Researcher: What is the target, and where does the binder sit on it?

Modeller: It is an ankyrin repeat domain-containing protein from Enterobacteriaceae. The site spans helices and loops, which a 92-residue minibinder meets with its third and fourth helices and the loop between them. Nothing here is measured: the structures and all effects on binding are computed predictions.

Researcher: The target sequence is: DATVDGGPPPNVKDKVFHEPIIFQSLKAKNTETLEAMLDRGADDNSTNSLGKTLVFDALDNQAYDHVLLLLDRGADPSIKAKNGWSMSNALADALNGLERGSEQYEKLNEIKEKLIQKGGEWPPAPVK

The starting binder is: PITEEDVEEIIEEAKEIIAENPNDPEIREEVVEIVEELMEEVIDQYTDDPDDRAYYLPLVNFIVIKLRLMKPEEVGDVLDYAQRFMLHIINN

The predicted pose of the binder on its target:
Amino acid sequence: DATVDGGPPPNVKDKVFHEPIIFQSLKAKNTETLEAMLDRGADDNSTNSLGKTLVFDALDNQAYDHVLLLLDRGADPSIKAKNGWSMSNALADALNGLERGSEQYEKLNEIKEKLIQKGGEWPPAPVK
Amino acid sequence: PITEEDVEEIIEEAKEIIAENPNDPEIREEVVEIVEELMEEVIDQYTDDPDDRAYYLPLVNFIVIKLRLMKPEEVGDVLDYAQRFMLHIINN
Repeated sequence: DATVDGGPPPNVKDKVFHEPIIFQSLKAKNTETLEAMLDRGADDNSTNSLGKTLVFDALDNQAYDHVLLLLDRGADPSIKAKNGWSMSNALADALNGLERGSEQYEKLNEIKEKLIQKGGEWPPAPVK
Repeated sequence: PITEEDVEEIIEEAKEIIAENPNDPEIREEVVEIVEELMEEVIDQYTDDPDDRAYYLPLVNFIVIKLRLMKPEEVGDVLDYAQRFMLHIINN
């Protein structure tokens, strides 16, 4: 029943990393906490200390339902992390390591198609 | 007690081990376990407040998941997160 929790304002920074608290929504298996924060106006393109957006960090955490929700809500998949990596680079690496036909492979392909639809670069440019 | 210098040394050594053994899953898991235990011990040594412990302990799991899942070239950045986490606790 997360919708009745007042919770902290969605754009507040956490006390440990000084990153937007919304990044901690990725700890939950379902998307309810994230969705509630987005409904309250959280910025879905803010970045963590690595320069990764929430949608990128969700991919890193294998939180695939969170990735899809964020892309549907207009998250920008093209924003590069501080090390020059993009979400497309990470997704391409993840797909390359998976057996075709597996559930994870199929889920990552769904994410790829939506990423391209939302303006992500595919195939990704090499990172130097 | 574990000091800032101890944390910095252990994390630097962990980075070197991963860099020297980027594709060895047994070495990766050993490093992850060492760092996880270090984070938990820092919490135990520096935090008695139940509210603070309830805040910190889930973050250990969050960091550990990243250490297990990220590619070798990104693991160093996650080790930096683990270091920042522990230094925050030691100093606060």

Does the F62E candidate retain less affinity than this starting design?

Modeller: Yes, it is predicted to retain less. Binder F62, on helix 3, only grazes target F23, L26, K27, D57 and N61. With glutamate, no reliable binding arrangement emerges. A negative charge probably sits poorly beside hydrophobic side chains and the target's acidic D57. Only improvements carry forward, so the start remains the running best.

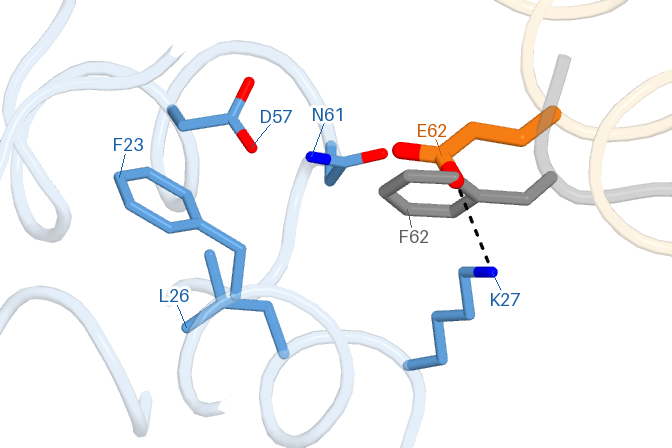
F62E near target F23, L26, K27, D57 and N61, with the old side chain gray, the new one orange and target residues blue. Only one of the repeated predictions is pictured each time, with dashes for its possible hydrogen bonds; the text follows the consensus of the predictions, so the two can differ.

Researcher: Say whether Y55G raises binding.

Modeller: It doesn't; it lowers predicted binding. This helix 3 tyrosine rests against target K15 and hydrogen-bonds to target Q24. Glycine has no side chain for either job and may loosen the helix, though the candidate's placement is uncertain.

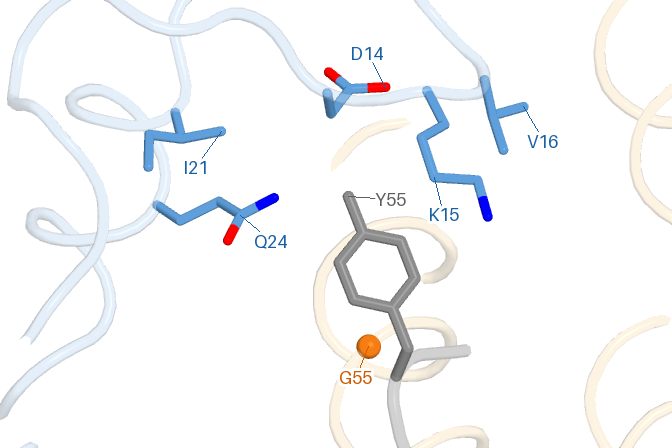
Y55G with target K15, V16 and Q24.

Researcher: Do I63M and M70L together give better affinity than the running best has?

Modeller: No, poorer predicted affinity. Binder I63, on helix 3, touches target F17, while M70, in the binder's loop, lies against target D60. The candidate has no dependable modelled fit, and neither mutation can be blamed alone.

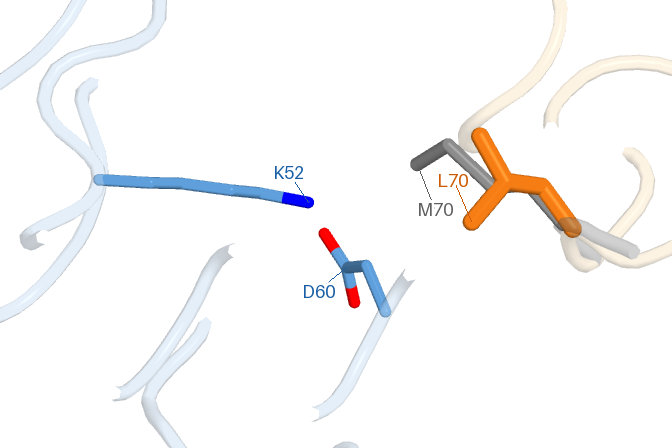
M70L overlaid on the earlier pose, near target K52 and D60.

Researcher: Does F85R hurt binding?

Modeller: Yes, it is predicted to hurt. Binder F85, on helix 4, presses against target F17. Where arginine would settle is unclear, but its charge plausibly suits that nonpolar contact badly.

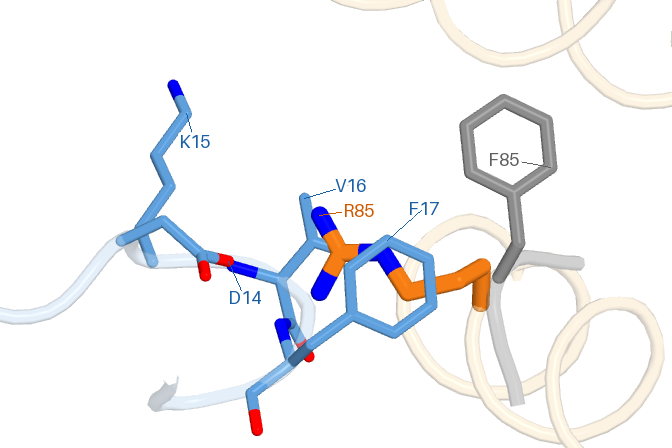
F85R overlaid on the earlier pose, near target D14, K15, V16 and F17.

Researcher: Which direction does binding move with I63M plus D77W?

Modeller: Downward, in the prediction. Binder I63 meets target F17, and D77, on binder helix 4, meets target L50. Tryptophan might crowd that spot, but with two mutations and no trustworthy complex, the cause stays open.

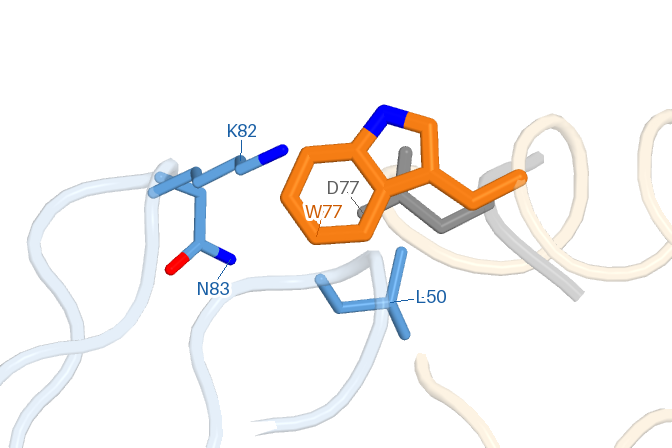
D77W with target L50, K82 and N83.

Researcher: Does the F85M candidate retain less affinity than the running best?

Modeller: Yes, it is expected to retain less, and its position on the target is unresolved. Methionine is nonpolar like the phenylalanine it replaces, so the contact with target F17 seems to depend on shape as well.

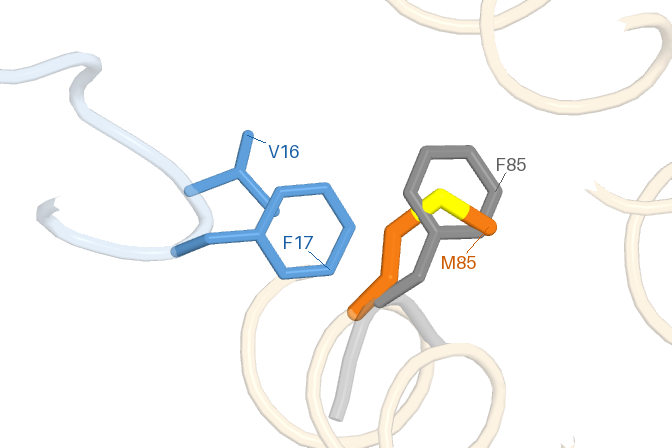
F85M overlaid on the earlier pose, near target V16 and F17.

Researcher: Say whether D77G raises binding.

Modeller: It doesn't; computed binding falls, with no clear bound arrangement. Glycine removes the side chain that leans on target L50, and its flexibility may unsettle binder helix 4.

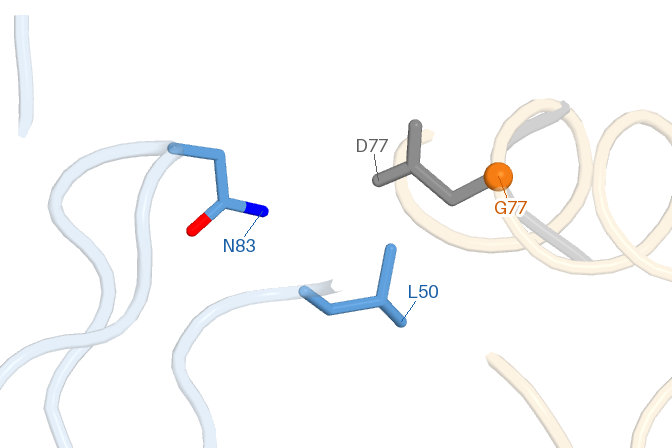
D77G overlaid on the earlier pose, near target L50 and N83.

Researcher: Does R84F give better affinity than the running best has?

Modeller: No, poorer predicted affinity. Binder R84, on helix 4, hydrogen-bonds to target S49 and the backbone of target F17. A phenyl ring can make neither bond, which may explain why the candidate finds no convincing fit.

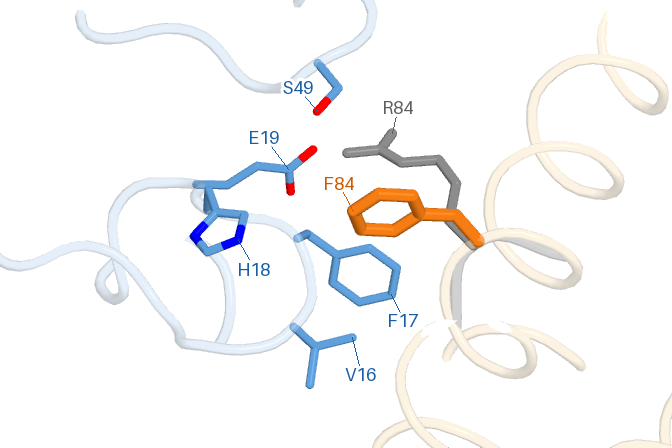
R84F overlaid on the earlier pose, near target F17, E19 and S49.

Researcher: Does L69R hurt binding?

Modeller: No, modelled binding is essentially unchanged. The helix 3 leucine touches target Q62, whereas arginine hydrogen-bonds to the backbone of target N61. Binder Y81 also gains a hydrogen bond to target S49, and binder F85 reaches target V16. These additions bring no clear benefit, so leucine stays.

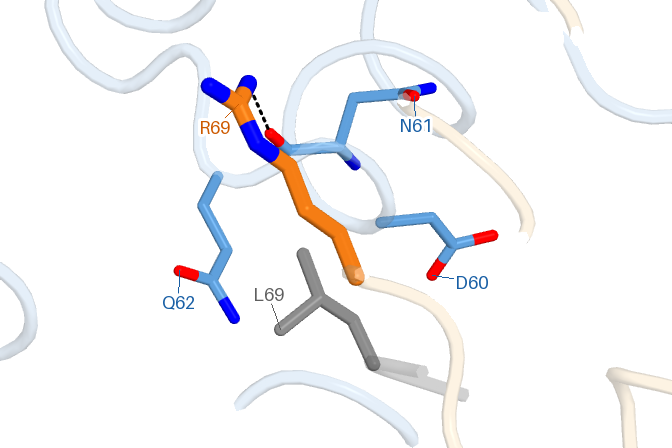
L69R with target D60, N61 and Q62.

Researcher: Which direction does binding move with E74H?

Modeller: Downward, as computed. Binder E74, on helix 4, forms a salt bridge with target K52. Histidine lacks the negative charge, so that pairing is presumably lost, though the new complex is too uncertain to show it.

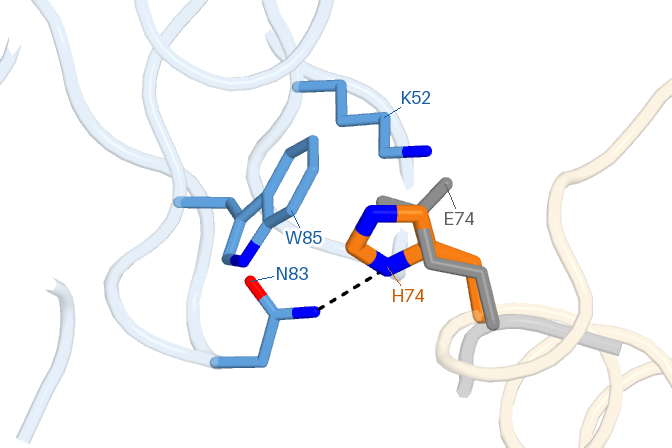
E74H with target K52, N83 and W85.

Researcher: Does the F85N candidate retain less affinity than the running best?

Modeller: Yes, it is predicted to retain less, and it cannot be placed reliably. Asparagine is small and polar, probably a poor substitute for phenylalanine against hydrophobic target F17.

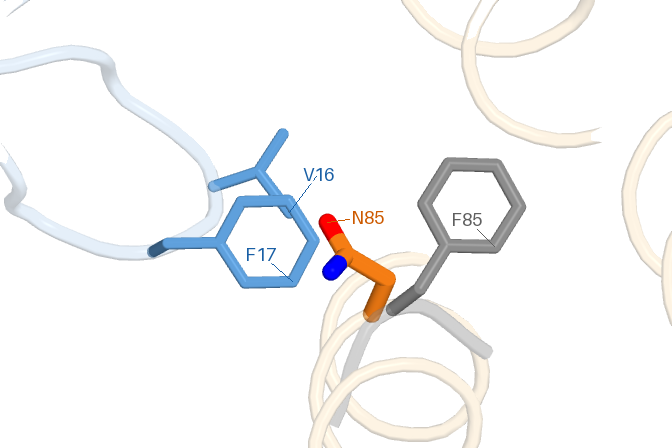
F85N overlaid on the earlier pose, near target V16 and F17.

Researcher: Say whether M70L with K71R raises binding.

Modeller: It does, in the prediction, and both loop mutations enter the running best. Binder L70 keeps methionine's contact with target D60, while position 71 moves from target D93 to target W85. Binder I65 now touches target N61, and binder Y81 touches target S49. Arginine's flat charged group may suit the tryptophan ring, but neither mutation appears alone, so the credit belongs to the pair.

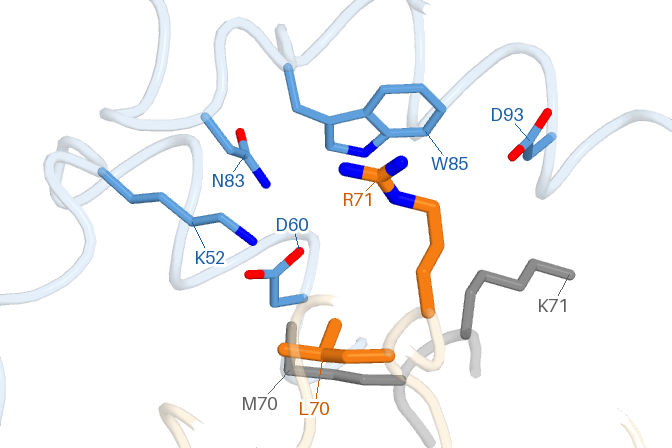
M70L and K71R with target D60, W85 and D93.

Researcher: Does L59V give better affinity than the running best has?

Modeller: No, far poorer predicted affinity. Binder L59, on helix 3, lies against target F17 and K27. Valine leaves the binder without a credible placement; it may be too short to span both, and its beta-branching is less favorable in a helix.

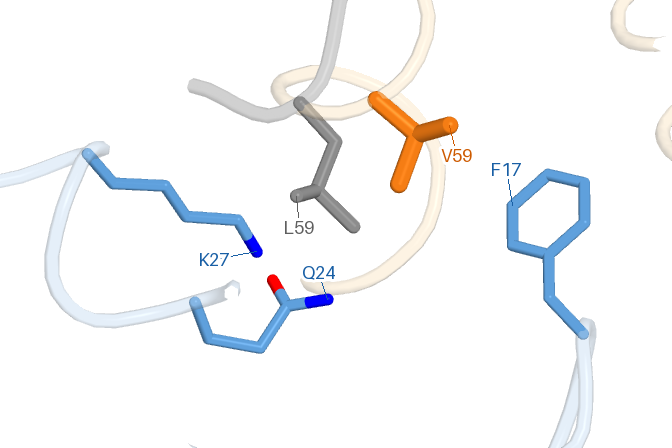
L59V with target F17, Q24 and K27.

Researcher: Does H88L hurt binding?

Modeller: Yes, it hurts computed binding. The helix 4 histidine touches target K15 and V16, but leucine reaches only V16. Although binder F85 gains contact with target V16, binder Y81 loses its packing against target S49, and binder R84 loses its hydrogen bond to the backbone of target F17. Those losses seem to outweigh the gain.

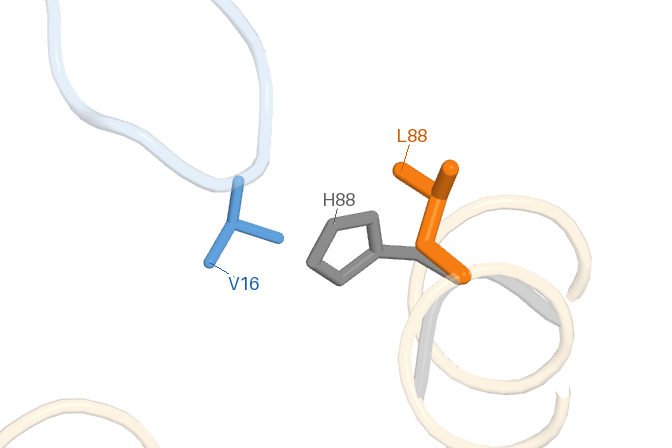
H88L near target V16, with the old binder overlaid on the new pose.

Researcher: Which direction does binding move with F62H plus K66E?

Modeller: Sharply downward, by prediction. In the running best, F62 touches target L26 and N61, and K66, also on binder helix 3, forms a salt bridge with target D57. Glutamate would likely repel that aspartate, and histidine is more polar than phenylalanine. No dependable complex emerges, and their effects cannot be separated.

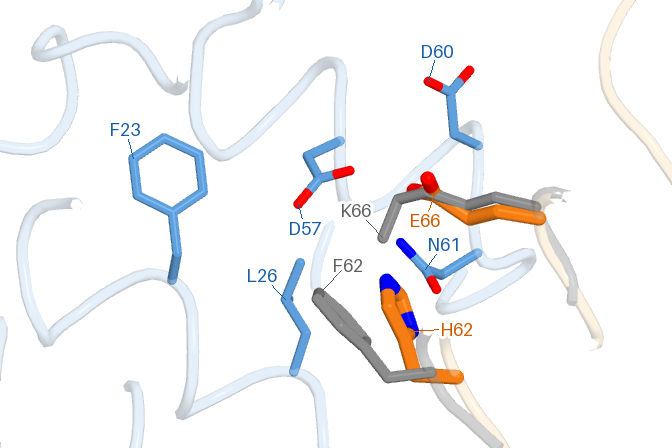
F62H and K66E overlaid on the earlier pose, near target L26, D57 and N61.

Researcher: Does the K66T candidate retain less affinity than the running best?

Modeller: Yes, it is expected to retain far less, with no settled position on the target. Short, neutral threonine cannot replace lysine's salt bridge to target D57, which suggests that this pairing matters greatly.

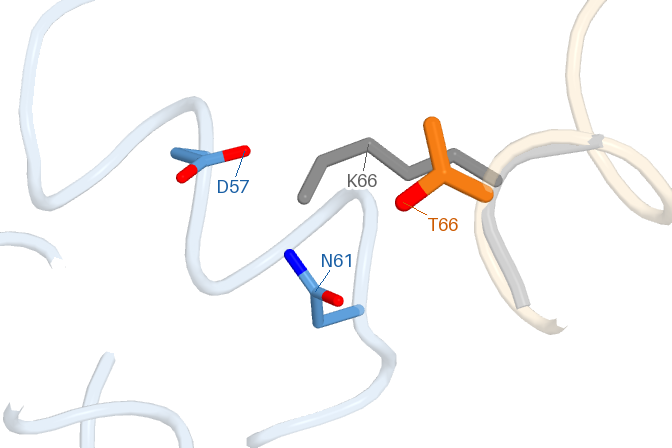
K66T overlaid on the earlier pose, near target D57 and N61.

Researcher: Say whether F85L raises binding.

Modeller: It does raise predicted binding, and it is carried forward. Leucine still rests on target F17. Binder I63 loses its contact there, but target K27 gains a backbone hydrogen bond with binder Y55 and a contact with binder F62. Since arginine, asparagine and methionine all fare worse than phenylalanine, a compact, branched, nonpolar side chain appears to fit best.

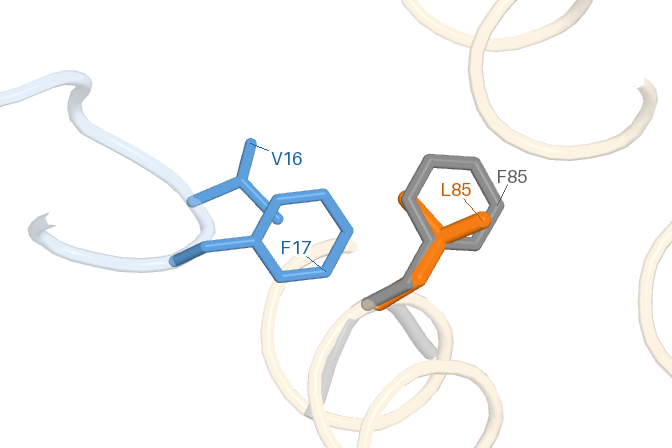
F85L with target V16 and F17.

Researcher: Does K66R give better affinity than the running best has?

Modeller: No, poorer modelled affinity. Arginine keeps the salt bridge to target D57 but gives up lysine's contact with target D60, and the backbone hydrogen bond between binder Y55 and target K27 disappears. Positive charge alone is apparently insufficient; geometry seems to count too.

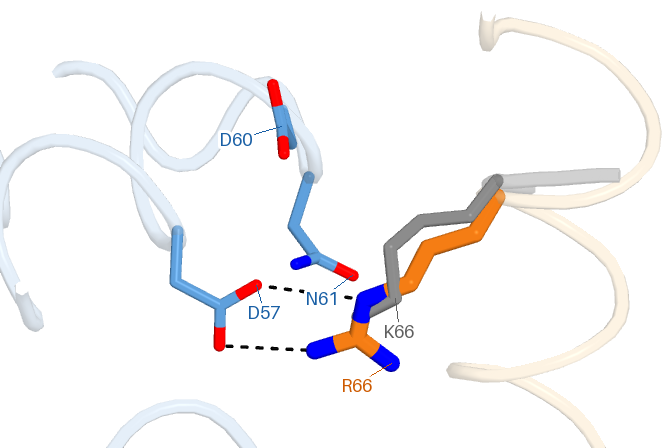
K66R with target D57, D60 and N61.

Researcher: Does F62L hurt binding?

Modeller: No, it is predicted to help, and it joins the running best. Leucine keeps phenylalanine's contacts with target L26, K27 and N61, while binder K66 gains one with target N61. The smaller side chain may let its neighbors settle closer while staying nonpolar, unlike glutamate or histidine.

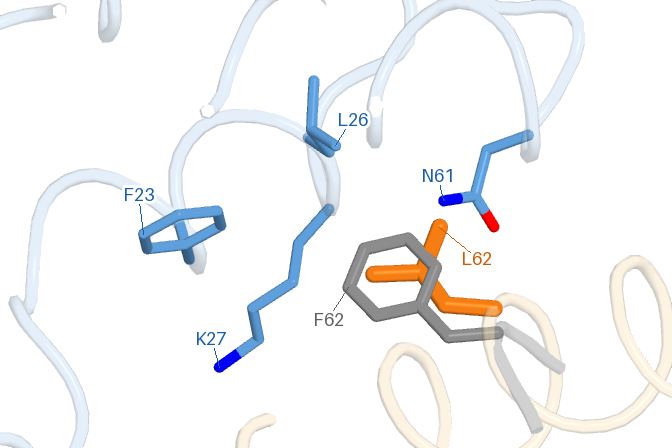
F62L with target F23, L26, K27 and N61.

Researcher: Which design is best overall?

Modeller: The one carrying F62L, M70L, K71R and F85L, which is predicted to bind far better than the start. Its sequence is: PITEEDVEEIIEEAKEIIAENPNDPEIREEVVEIVEELMEEVIDQYTDDPDDRAYYLPLVNLIVIKLRLLRPEEVGDVLDYAQRLMLHIINN

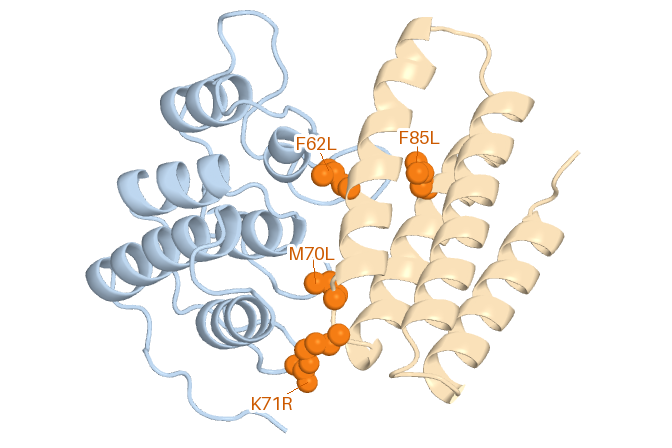
The whole final complex, with the target pale blue, the binder pale orange and side chains that differ from the start as orange spheres.

Researcher: What does this target want from a binder?

Modeller: The predictions favor hydrophobic packing around target F17, supplied by binder L59, Y81 and L85, and a leucine at binder position 62 against target L26, K27 and N61. They favor two salt bridges, binder K66 to target D57 and binder E74 to target K52. Hydrogen bonds complete the site: binder Y55 to target Q24 and K27, binder Y81 to target E19, and binder R84 to target F17 and S49. In the binder's loop, L70 and R71 are favored as a pair, against target D60 and W85.

Above all, they argue against shortening binder L59 to valine or removing the positive charge of binder K66. They also disfavor glycine at binder positions 55 and 77, an acid at 62, polar or long flexible side chains at 85, and hydrophobic replacements at 84 and 88. Even conservative swaps such as K66R can cost predicted affinity, so shape deserves as much attention as charge.